# Mutating a minibinder against pseudoazurin

The target is bacterial pseudoazurin: MKKSLFALLLTASVSAFAANYEVKMLNNGAEGGMVFEPGFVKAAVGDTVTFKPTHKGHWVQSKAVPEGVEGFLSEEDKEFTLKLTKEGVYVYTCPPHRLMNMSGVIQAGKAVNKAQAQAAVEEMEKRAMQNKGRLKKYLEQVK

The starting minibinder is: QSEFDFYGEDFTDEDAYRYALMMLRAAKENGDEEDAEMYKAMIRIMIDFGAPDEYLEEARELMQ

Predicted starting complex, target first:
């Protein structure tokens, strides 16, 4: 009688639901005027970030994205959902309020482009006339 | 609809001054006192840091 050795390889598939993070676009918030709340989001690839037009006068423009990610520019006062398609650091601003340092940072997975993101943050901090250091503080949370 | 749709173009310091003036005018027309004071404060900062001369007359009028 032949003995059949039946090795059952159990591959566990872990289904992860994509998370959605909401970021409010505010004239005033806990961290001062002209602010995205939260200003730092730690996420995973495949997650989304939804920018909520809680106050008028705001939209979102990318200032640094991971290699191969298309830059983004949303419509004024419209809800905008960003899908995080690649690992890395996404730096963004509200164009009319960049001088007030109305900016934020998203980390999706590993911070593979941290040096590029840091260069962008340093340039943006040089131009800020209010809320100096805000964006640098967010980048320091990138691990 | 915003007149400041910048598809493929940078939002300049001049654009930011013009946007702030537009928003102050709208806030005053709508009686939005809190928004008006906010944009007055922003414009004052921009003037202190060298706003373009062409906007100073309108700014003076609106800042009343």
């Amino acid at each position: 009688m032949k003995k059949s050795l039946f090795a059952l390889l159990l591959t566990a598939s872990v289904s992860a639901f994509a998370a959605n993070y909401e970021v409010k676009m505010l004239n005033n918030g806990a961290e001062g005027g002209m602010v995205f709340e939260p200003g730092f989001v730690k996420a995973a690839v495949g997650d989304t970030v939804t920018f909520k037009p809680t106050h008028k006068g705001h939209w979102v423009q990318s200032k640094a994205v991971p290699e191969g990610v298309e830059g983004f520019l949303s419509e004024e006062d419209k809800e905008f959902t960003l899908k995080l398609t690649k690992e890395g650091v996404y730096v963004y601003t509200c164009p009319p309020h960049r001088l007030m340092n109305m900016s934020g940072v998203i980390q999706a997975g590993k911070a593979v482009n941290k040096a590029q993101a840091q260069a962008a943050v340093e340039e943006m901090e040089k131009r800020a006339m209010q809320n100096k250091g805000r964006l640098k503080k967010y980048l320091e949370q990138v691990k | 609809q915003s007149e400041f749709d910048f598809y493929g173009e940078d939002f300049t310091d001049e654009d930011a001054y013009r946007y702030a003036l537009m928003m102050l005018r709208a806030a005053k027309e709508n009686g939005d006192e809190e928004d008006a004071e906010m944009y007055k404060a922003m414009i004052r900062i921009m003037i202190d840091f060298g706003a373009p001369d062409e906007y100073l007359e309108e700014a003076r009028e609106l800042m009343q």

Every structure and binding effect described here is a computer prediction, not a measurement.

## Trial 1: M38I

Binder M38, in helix 2, lies against target N27 and M34. Replacing it with isoleucine leaves predicted affinity about the same, so the starting design remains the incumbent, the best design so far. I38 reaches only N27, while binder Y39 picks up the contact with target M34, which may offset the loss.

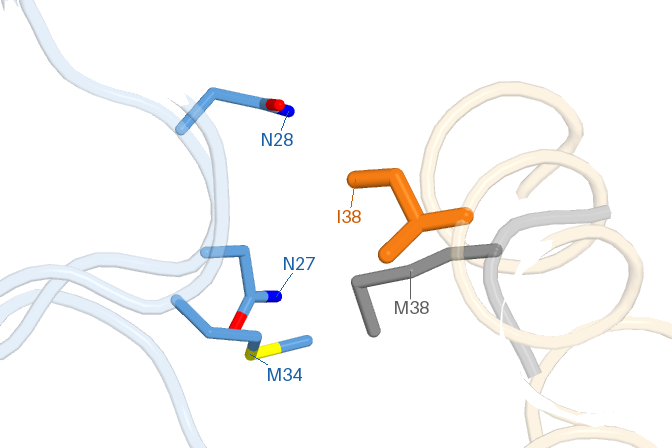
M38I beside target N27, N28 and M34, with the old side chain in gray, the new one in orange and target residues in blue. Here and below, any dashes link polar atoms that lie close in one sampled model; the text goes by what most predictions agree on, which may be fewer bonds.

## Trial 2: Y19E and Y39F

In the binder's helix 1, Y19 rests on target G57, W59, E76 and P96 and hydrogen-bonds to E76. In helix 2, Y39 hydrogen-bonds to target H97. Together, the mutations are predicted to weaken binding greatly and are dropped. No reliable pose emerges, but glutamate would put a negative charge near target E76, and phenylalanine lacks the hydroxyl for bonding to H97.

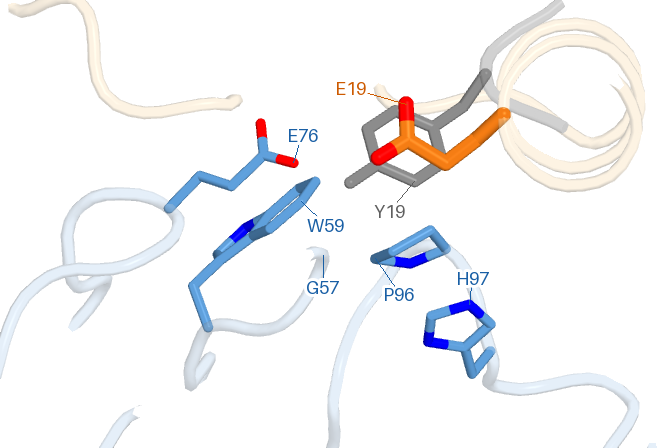
Y19E with target G57, W59, E76, P96 and H97.

## Trial 3: F11N

F11, in a binder loop, nestles against target W59, P95 and P96, and its backbone hydrogen-bonds to target R98. With asparagine here, predicted affinity decreases and the incumbent stays. The variant cannot be placed with confidence. A small polar amide is probably a poor partner for tryptophan and proline rings.

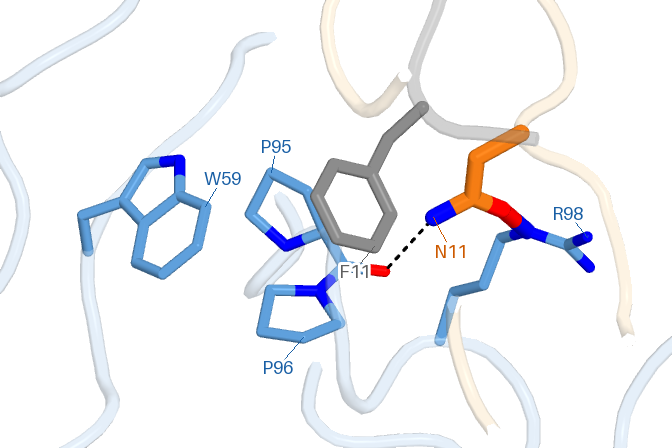
F11N with target W59, P95, P96 and R98.

## Trial 4: Y19Q

Glutamine replaces binder Y19, which covers target G57, W59 and P96 and bonds to E76. The mutation is predicted to be harmful and is not kept. Its binding geometry is uncertain. Since glutamine is uncharged and can still donate a hydrogen bond, the missing ring is a plausible cause.

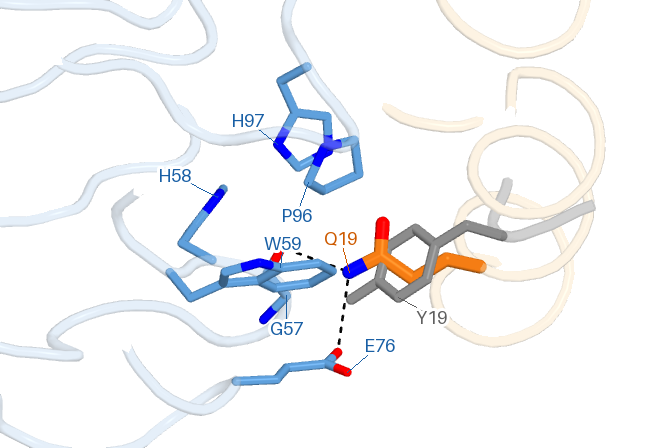
Y19Q amid target residues including G57, W59, E76 and P96.

## Trial 5: D13W, M42L and I45S

Binder D13, in helix 1, forms a salt bridge with target R98. In helix 2, M42 contacts target M34, H97 and M100, while I45 contacts target M129 and Q130. Predicted affinity decreases sharply, and all three mutations are discarded. There is no dependable pose to inspect. Losing the charge pair, the nonpolar packing or both could be responsible.

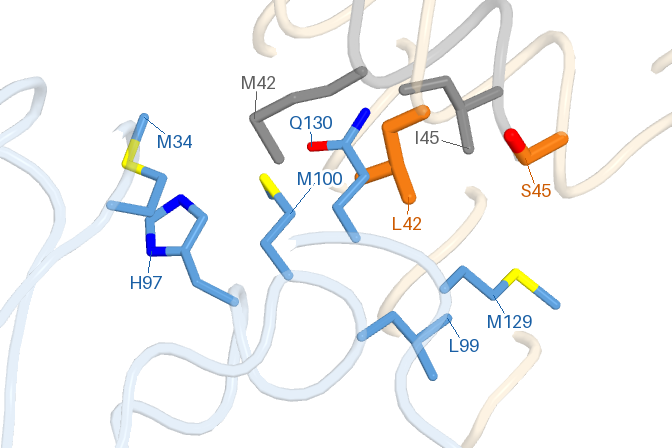
M42L and I45S near target M34, H97, M100, M129 and Q130.

## Trial 6: S2E, Y7Q and F11D

Binder loop residues S2 and Y7 only graze target E76 and L73, respectively, whereas F11 sits on target W59, P95 and P96. The combination is predicted to diminish binding severely, so the incumbent stands. No clear pose results. A charge facing that nonpolar patch is the likeliest problem, although F11D is not tested alone.

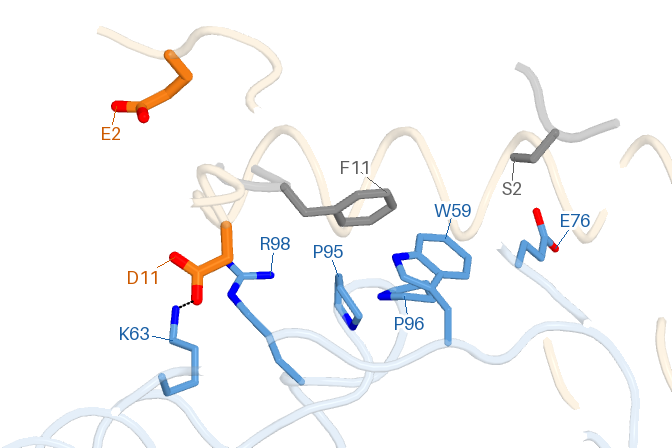
F11D and S2E with target W59, K63, E76, P95, P96 and R98.

## Trial 7: Y19H

Histidine takes the place of binder Y19, against target G57, W59, E76 and P96. The mutation is predicted to strengthen binding, and this variant becomes the incumbent.

H19 still contacts target G57, W59 and P96 and keeps the hydrogen bond to E76. Binder M23 now meets target K56 and G57, while binder Y39 trades its bond to target H97 for contact with M34. Unlike glutamine, histidine preserves a flat ring along with a polar group, and its smaller size may let helix 1 settle closer.

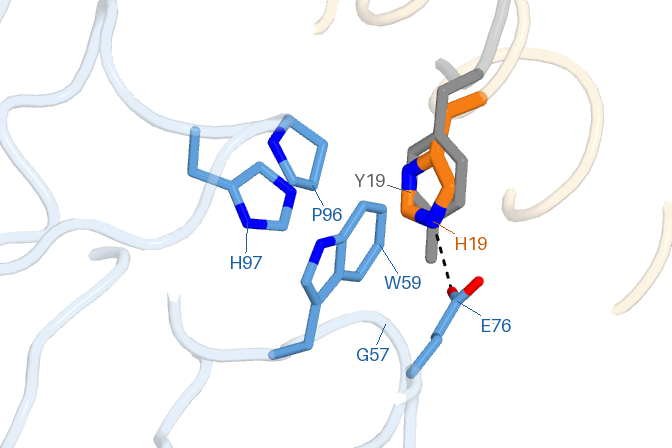
Y19H with target G57, W59, E76, P96 and H97.

## Trial 8: F11Q and F49N

Two binder phenylalanines change: F11, on target W59, P95 and P96, and F49 in helix 2, on target M129. Predicted affinity decreases steeply, and the pair is rejected. Q11 keeps target P95 and the backbone bond to R98 but loses W59 and P96, while N49 still meets M129. Binder D10 gains a salt bridge to target K63, and binder T12 a backbone bond to R98. These polar links apparently cannot replace the lost packing.

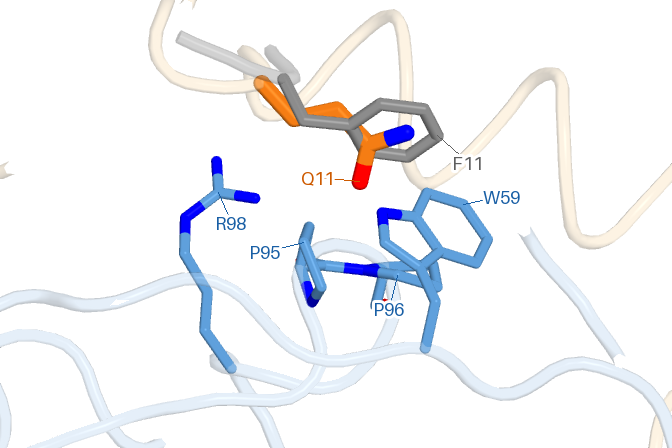
F11Q with target W59, P95, P96 and R98.

## Trial 9: I45F

In the incumbent, I45 leans on target Q130. Phenylalanine here is predicted to be harmless but no real help, so isoleucine stays. The larger ring adds target M129, while binder Y39 loses contact with target M34. The gain and loss may cancel.

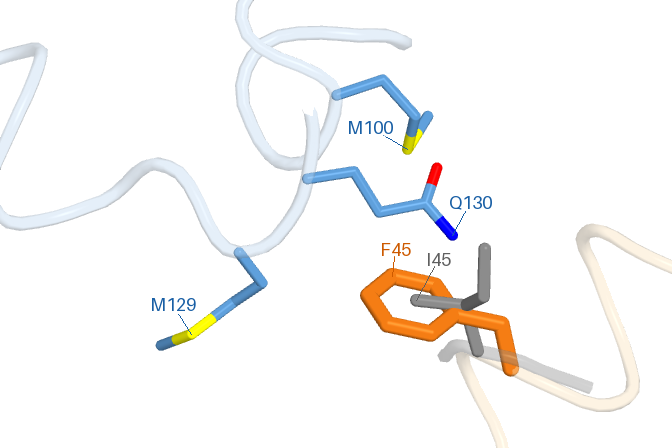
I45F beside target M100, M129 and Q130.

## Trial 10: F11Y, H19M and M38N

Binder F11 and H19 share target W59 and P96, with H19 also bonding to E76, and binder M38 touches target N27 and M34. The three mutations are predicted to be very harmful and go no further. With no trustworthy pose, the cause is unclear. Methionine lacks histidine's ring and hydrogen-bond donor, and tyrosine's hydroxyl may fit poorly at position 11.

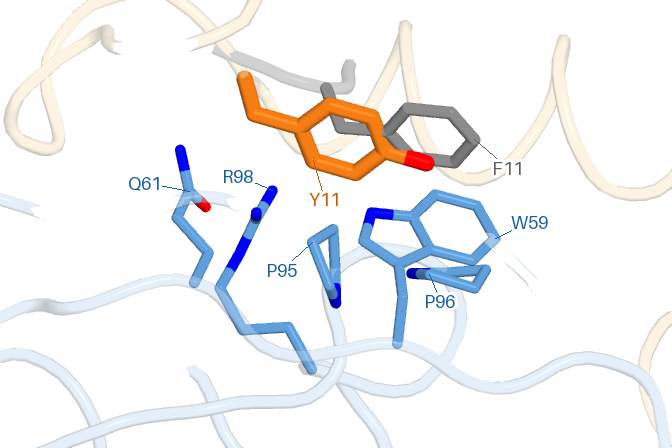
F11Y with target W59, Q61, P95, P96 and R98.

## Trial 11: T12W

T12, in the binder loop next to F11, only brushes target R98. Tryptophan is predicted to weaken binding and is not adopted. W12 finds no steady partner, the binder shifts, and F11 leaves target W59, P95 and P96 for R127. Bulk at a marginal position seems able to dislodge an important neighbor.

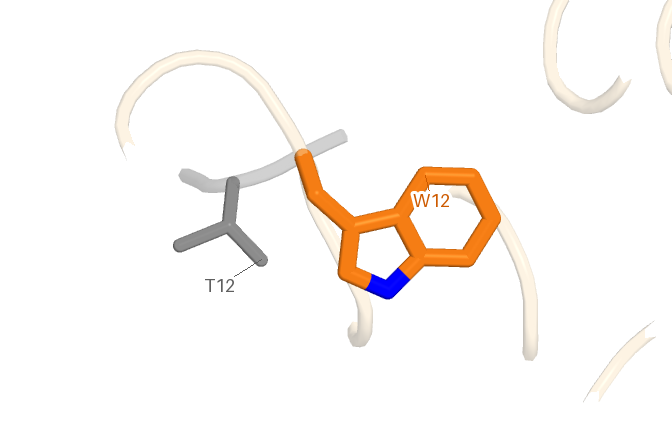
T12W, with the old binder laid onto the new pose and no target residue close enough to draw.

## Trial 12: Y39G

Binder Y39 currently rests against target M34. When it becomes glycine, predicted affinity decreases dramatically, and the incumbent holds. The binder's placement is unresolved. Removing the ring probably leaves a gap at the interface, and glycine's flexibility may also loosen helix 2.

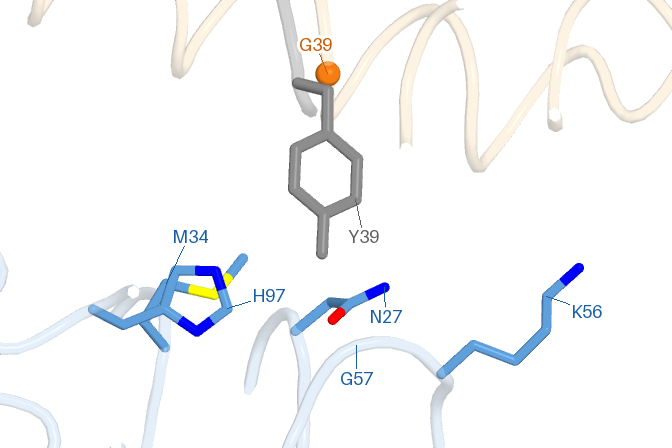
Y39G with target N27, M34, K56, G57 and H97.

## Trial 13: A16L, M38A and F49N

Binder A16, in helix 1, touches target P96. In helix 2, M38 meets target N27 and M34, and F49 meets target M129. This set is predicted to boost binding, and all three mutations carry forward.

L16 spans target P96, R98 and L99, A38 retains N27, and N49 contacts L99 and M129. Binder Y39 now lies against target H97 and hydrogen-bonds to both H97 and the backbone of K56. Leucine may fill unused space while alanine gives Y39 room, but their contributions cannot be separated. The tolerance of F49N here suggests that F11Q drove the loss in trial 8.

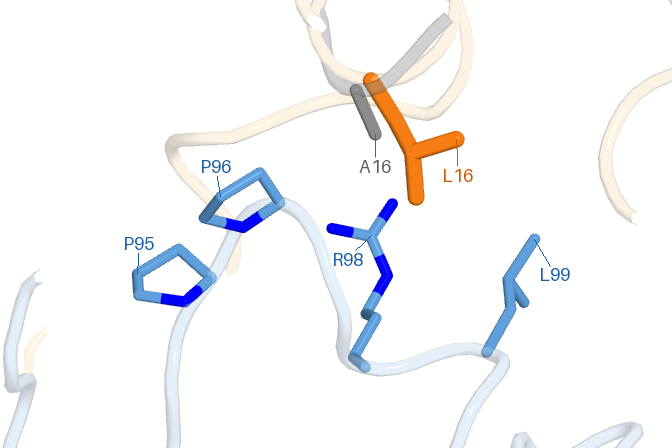
A16L with target P95, P96, R98 and L99.

## Trial 14: E34N and I45V

Both positions lie in binder helix 2, where E34 has no lasting target contact and I45 now sits among target L99, M100, M129 and Q130. Predicted affinity increases, making this variant the incumbent. V45 keeps the same partners, and N34 makes only glancing contact with target N28. The contacts do not explain the gain or show which mutation supplies it.

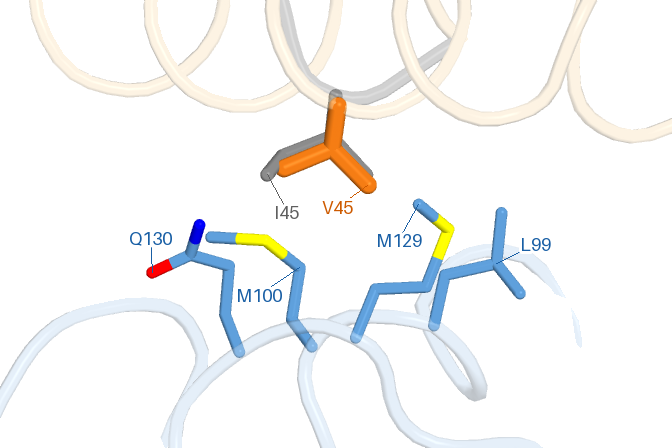
I45V among target L99, M100, M129 and Q130.

## Trial 15: T12E, L16Y and D48Y

Binder L16 fits against target P96, R98 and L99, while binder T12 and D48, the latter in helix 2, just reach target R98 and M129, respectively. The trio is predicted to diminish binding greatly and is set aside.

The pose shifts, Y16 keeps only target P96 and L99, and neither E12 nor Y48 holds a contact. Target R98 loses its bonds to binder F11 and D13, and binder Y39 loses its bond to target K56. Tyrosine may be too bulky for position 16, though the other mutations could contribute.

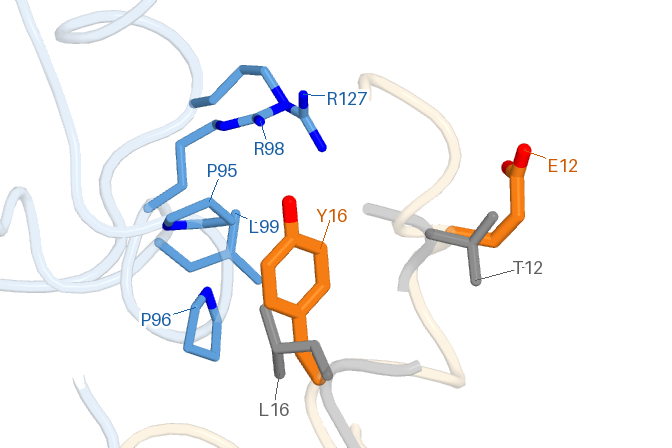
L16Y and T12E with target P95, P96, R98, L99 and R127.

## Trial 16: D10P and F11Q

In the binder loop, D10 skims target K63, and F11 covers target W59, P95 and P96. A large decrease in predicted affinity rules out the pair. No convincing pose is found. Proline may restrict the loop's shape, compounding the loss of the aromatic ring.

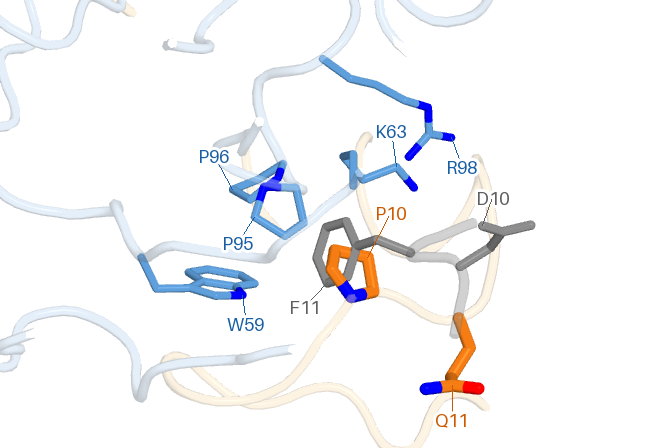
F11Q and D10P, laid onto the earlier design's pose, with target W59, K63, P95, P96 and R98.

## Trial 17: F11Q

This time binder F11 changes alone, at its site on target W59, P95 and P96. Glutamine is predicted to weaken binding severely, so phenylalanine remains. Although the pose is uncertain, the result shows that F11Q needs no second mutation to cause a large predicted loss. As with asparagine, an amide probably cannot replace the broad nonpolar face.

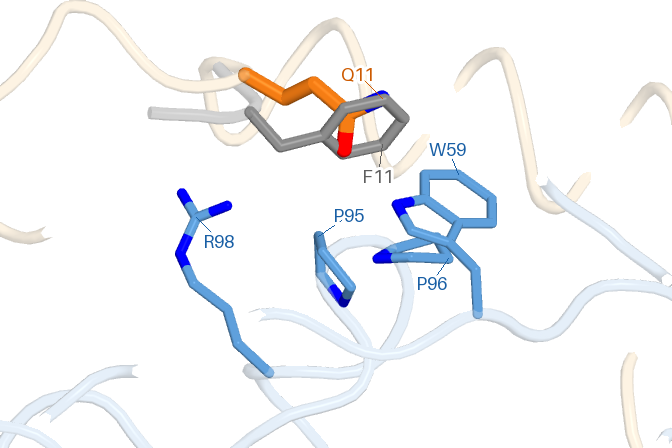
F11Q beside target W59, P95, P96 and R98.

## Trial 18: S2E, Y7T and F11Q

In the incumbent, S2 has no stable partner, Y7 lies on target S62 and G71, and F11 occupies the target's W59 and proline patch. The mutations are predicted to be harmful overall, and none is kept.

E2 grazes target E67. T7 contacts target G71 and F72, bonds to the F72 backbone, and uses its own backbone to bond to Q61. Q11 retains target W59, P95 and the R98 bond but loses P96. The new bonds at position 7 may explain why the loss is smaller than with F11Q alone.

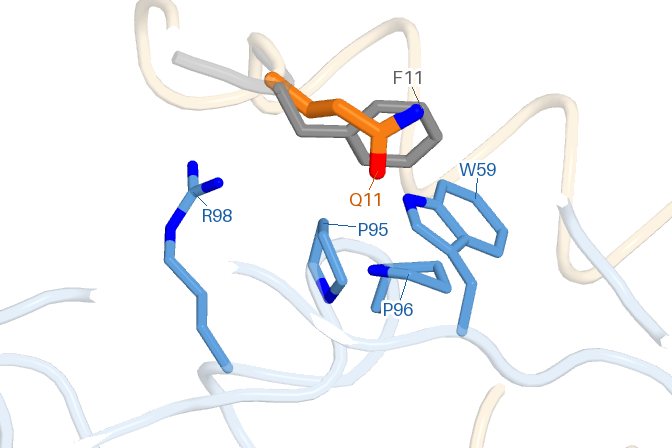
F11Q near target W59, P95, P96 and R98.

## Trial 19: V45F

Binder V45 is surrounded by target L99, M100, M129 and Q130. With phenylalanine, predicted affinity decreases, and valine is retained. The binder shifts, and both F45 and N49 lose target L99. Phenylalanine was tolerated in trial 9, so its effect seems to depend on context: the intervening mutations may have produced a closer fit that a large ring disturbs.

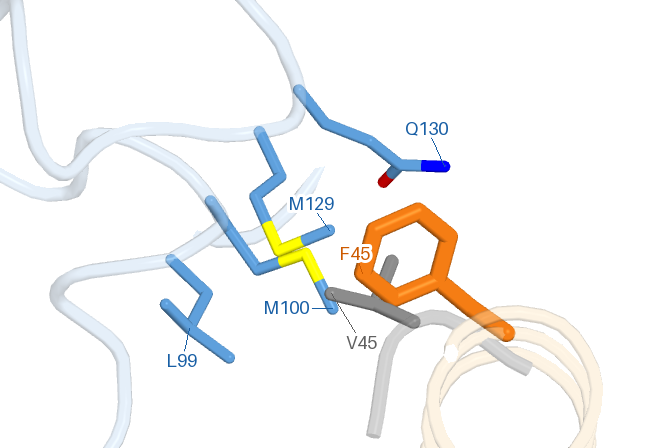
V45F with target L99, M100, M129 and Q130.

## The resulting design

The best design carries A16L, Y19H, E34N, M38A, I45V and F49N. It is predicted to bind far more strongly than the starting design, and its interface is modelled with confidence.

Its sequence is: QSEFDFYGEDFTDEDLYRHALMMLRAAKENGDENDAEAYKAMIRVMIDNGAPDEYLEEARELMQ

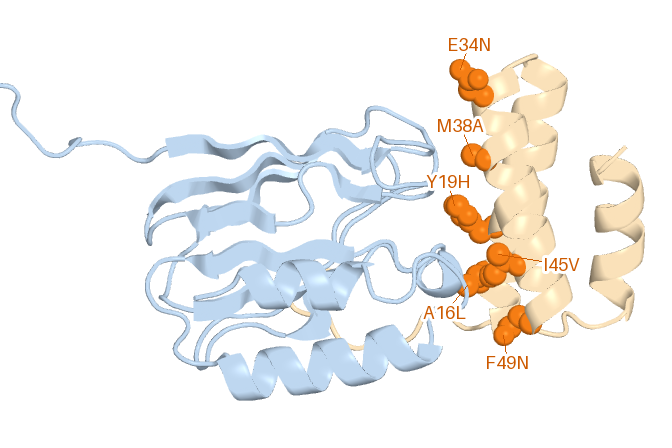
The whole final complex, with the target in pale blue, the binder in pale orange and side chains that differ from the start as orange spheres.

## What pseudoazurin wants from a binder

The predictions favor two rings around target W59 and P96: phenylalanine at binder position 11, and histidine at 19, which also bonds to target E76. Nearby, target R98 is held by the backbone of binder F11 and the negative charge of D13. Leucine at binder position 16 extends the packing to target L99, although its predicted benefit appears only in combination.

On helix 2, the favored design has Y39 bonding to target H97 and the K56 backbone, D35 bonding to target N27, and nonpolar M42 and compact V45 around target M100. Binder positions 38 and 49 accept smaller side chains.

The predictions argue against small polar or charged replacements for binder F11, removing the rings at 19 or 39, and adding large aromatics at 12, at 45 once its surroundings fit closely, or possibly at 16. Extra polar contacts at the edge are not predicted to make up for lost packing on the target's tryptophan and prolines.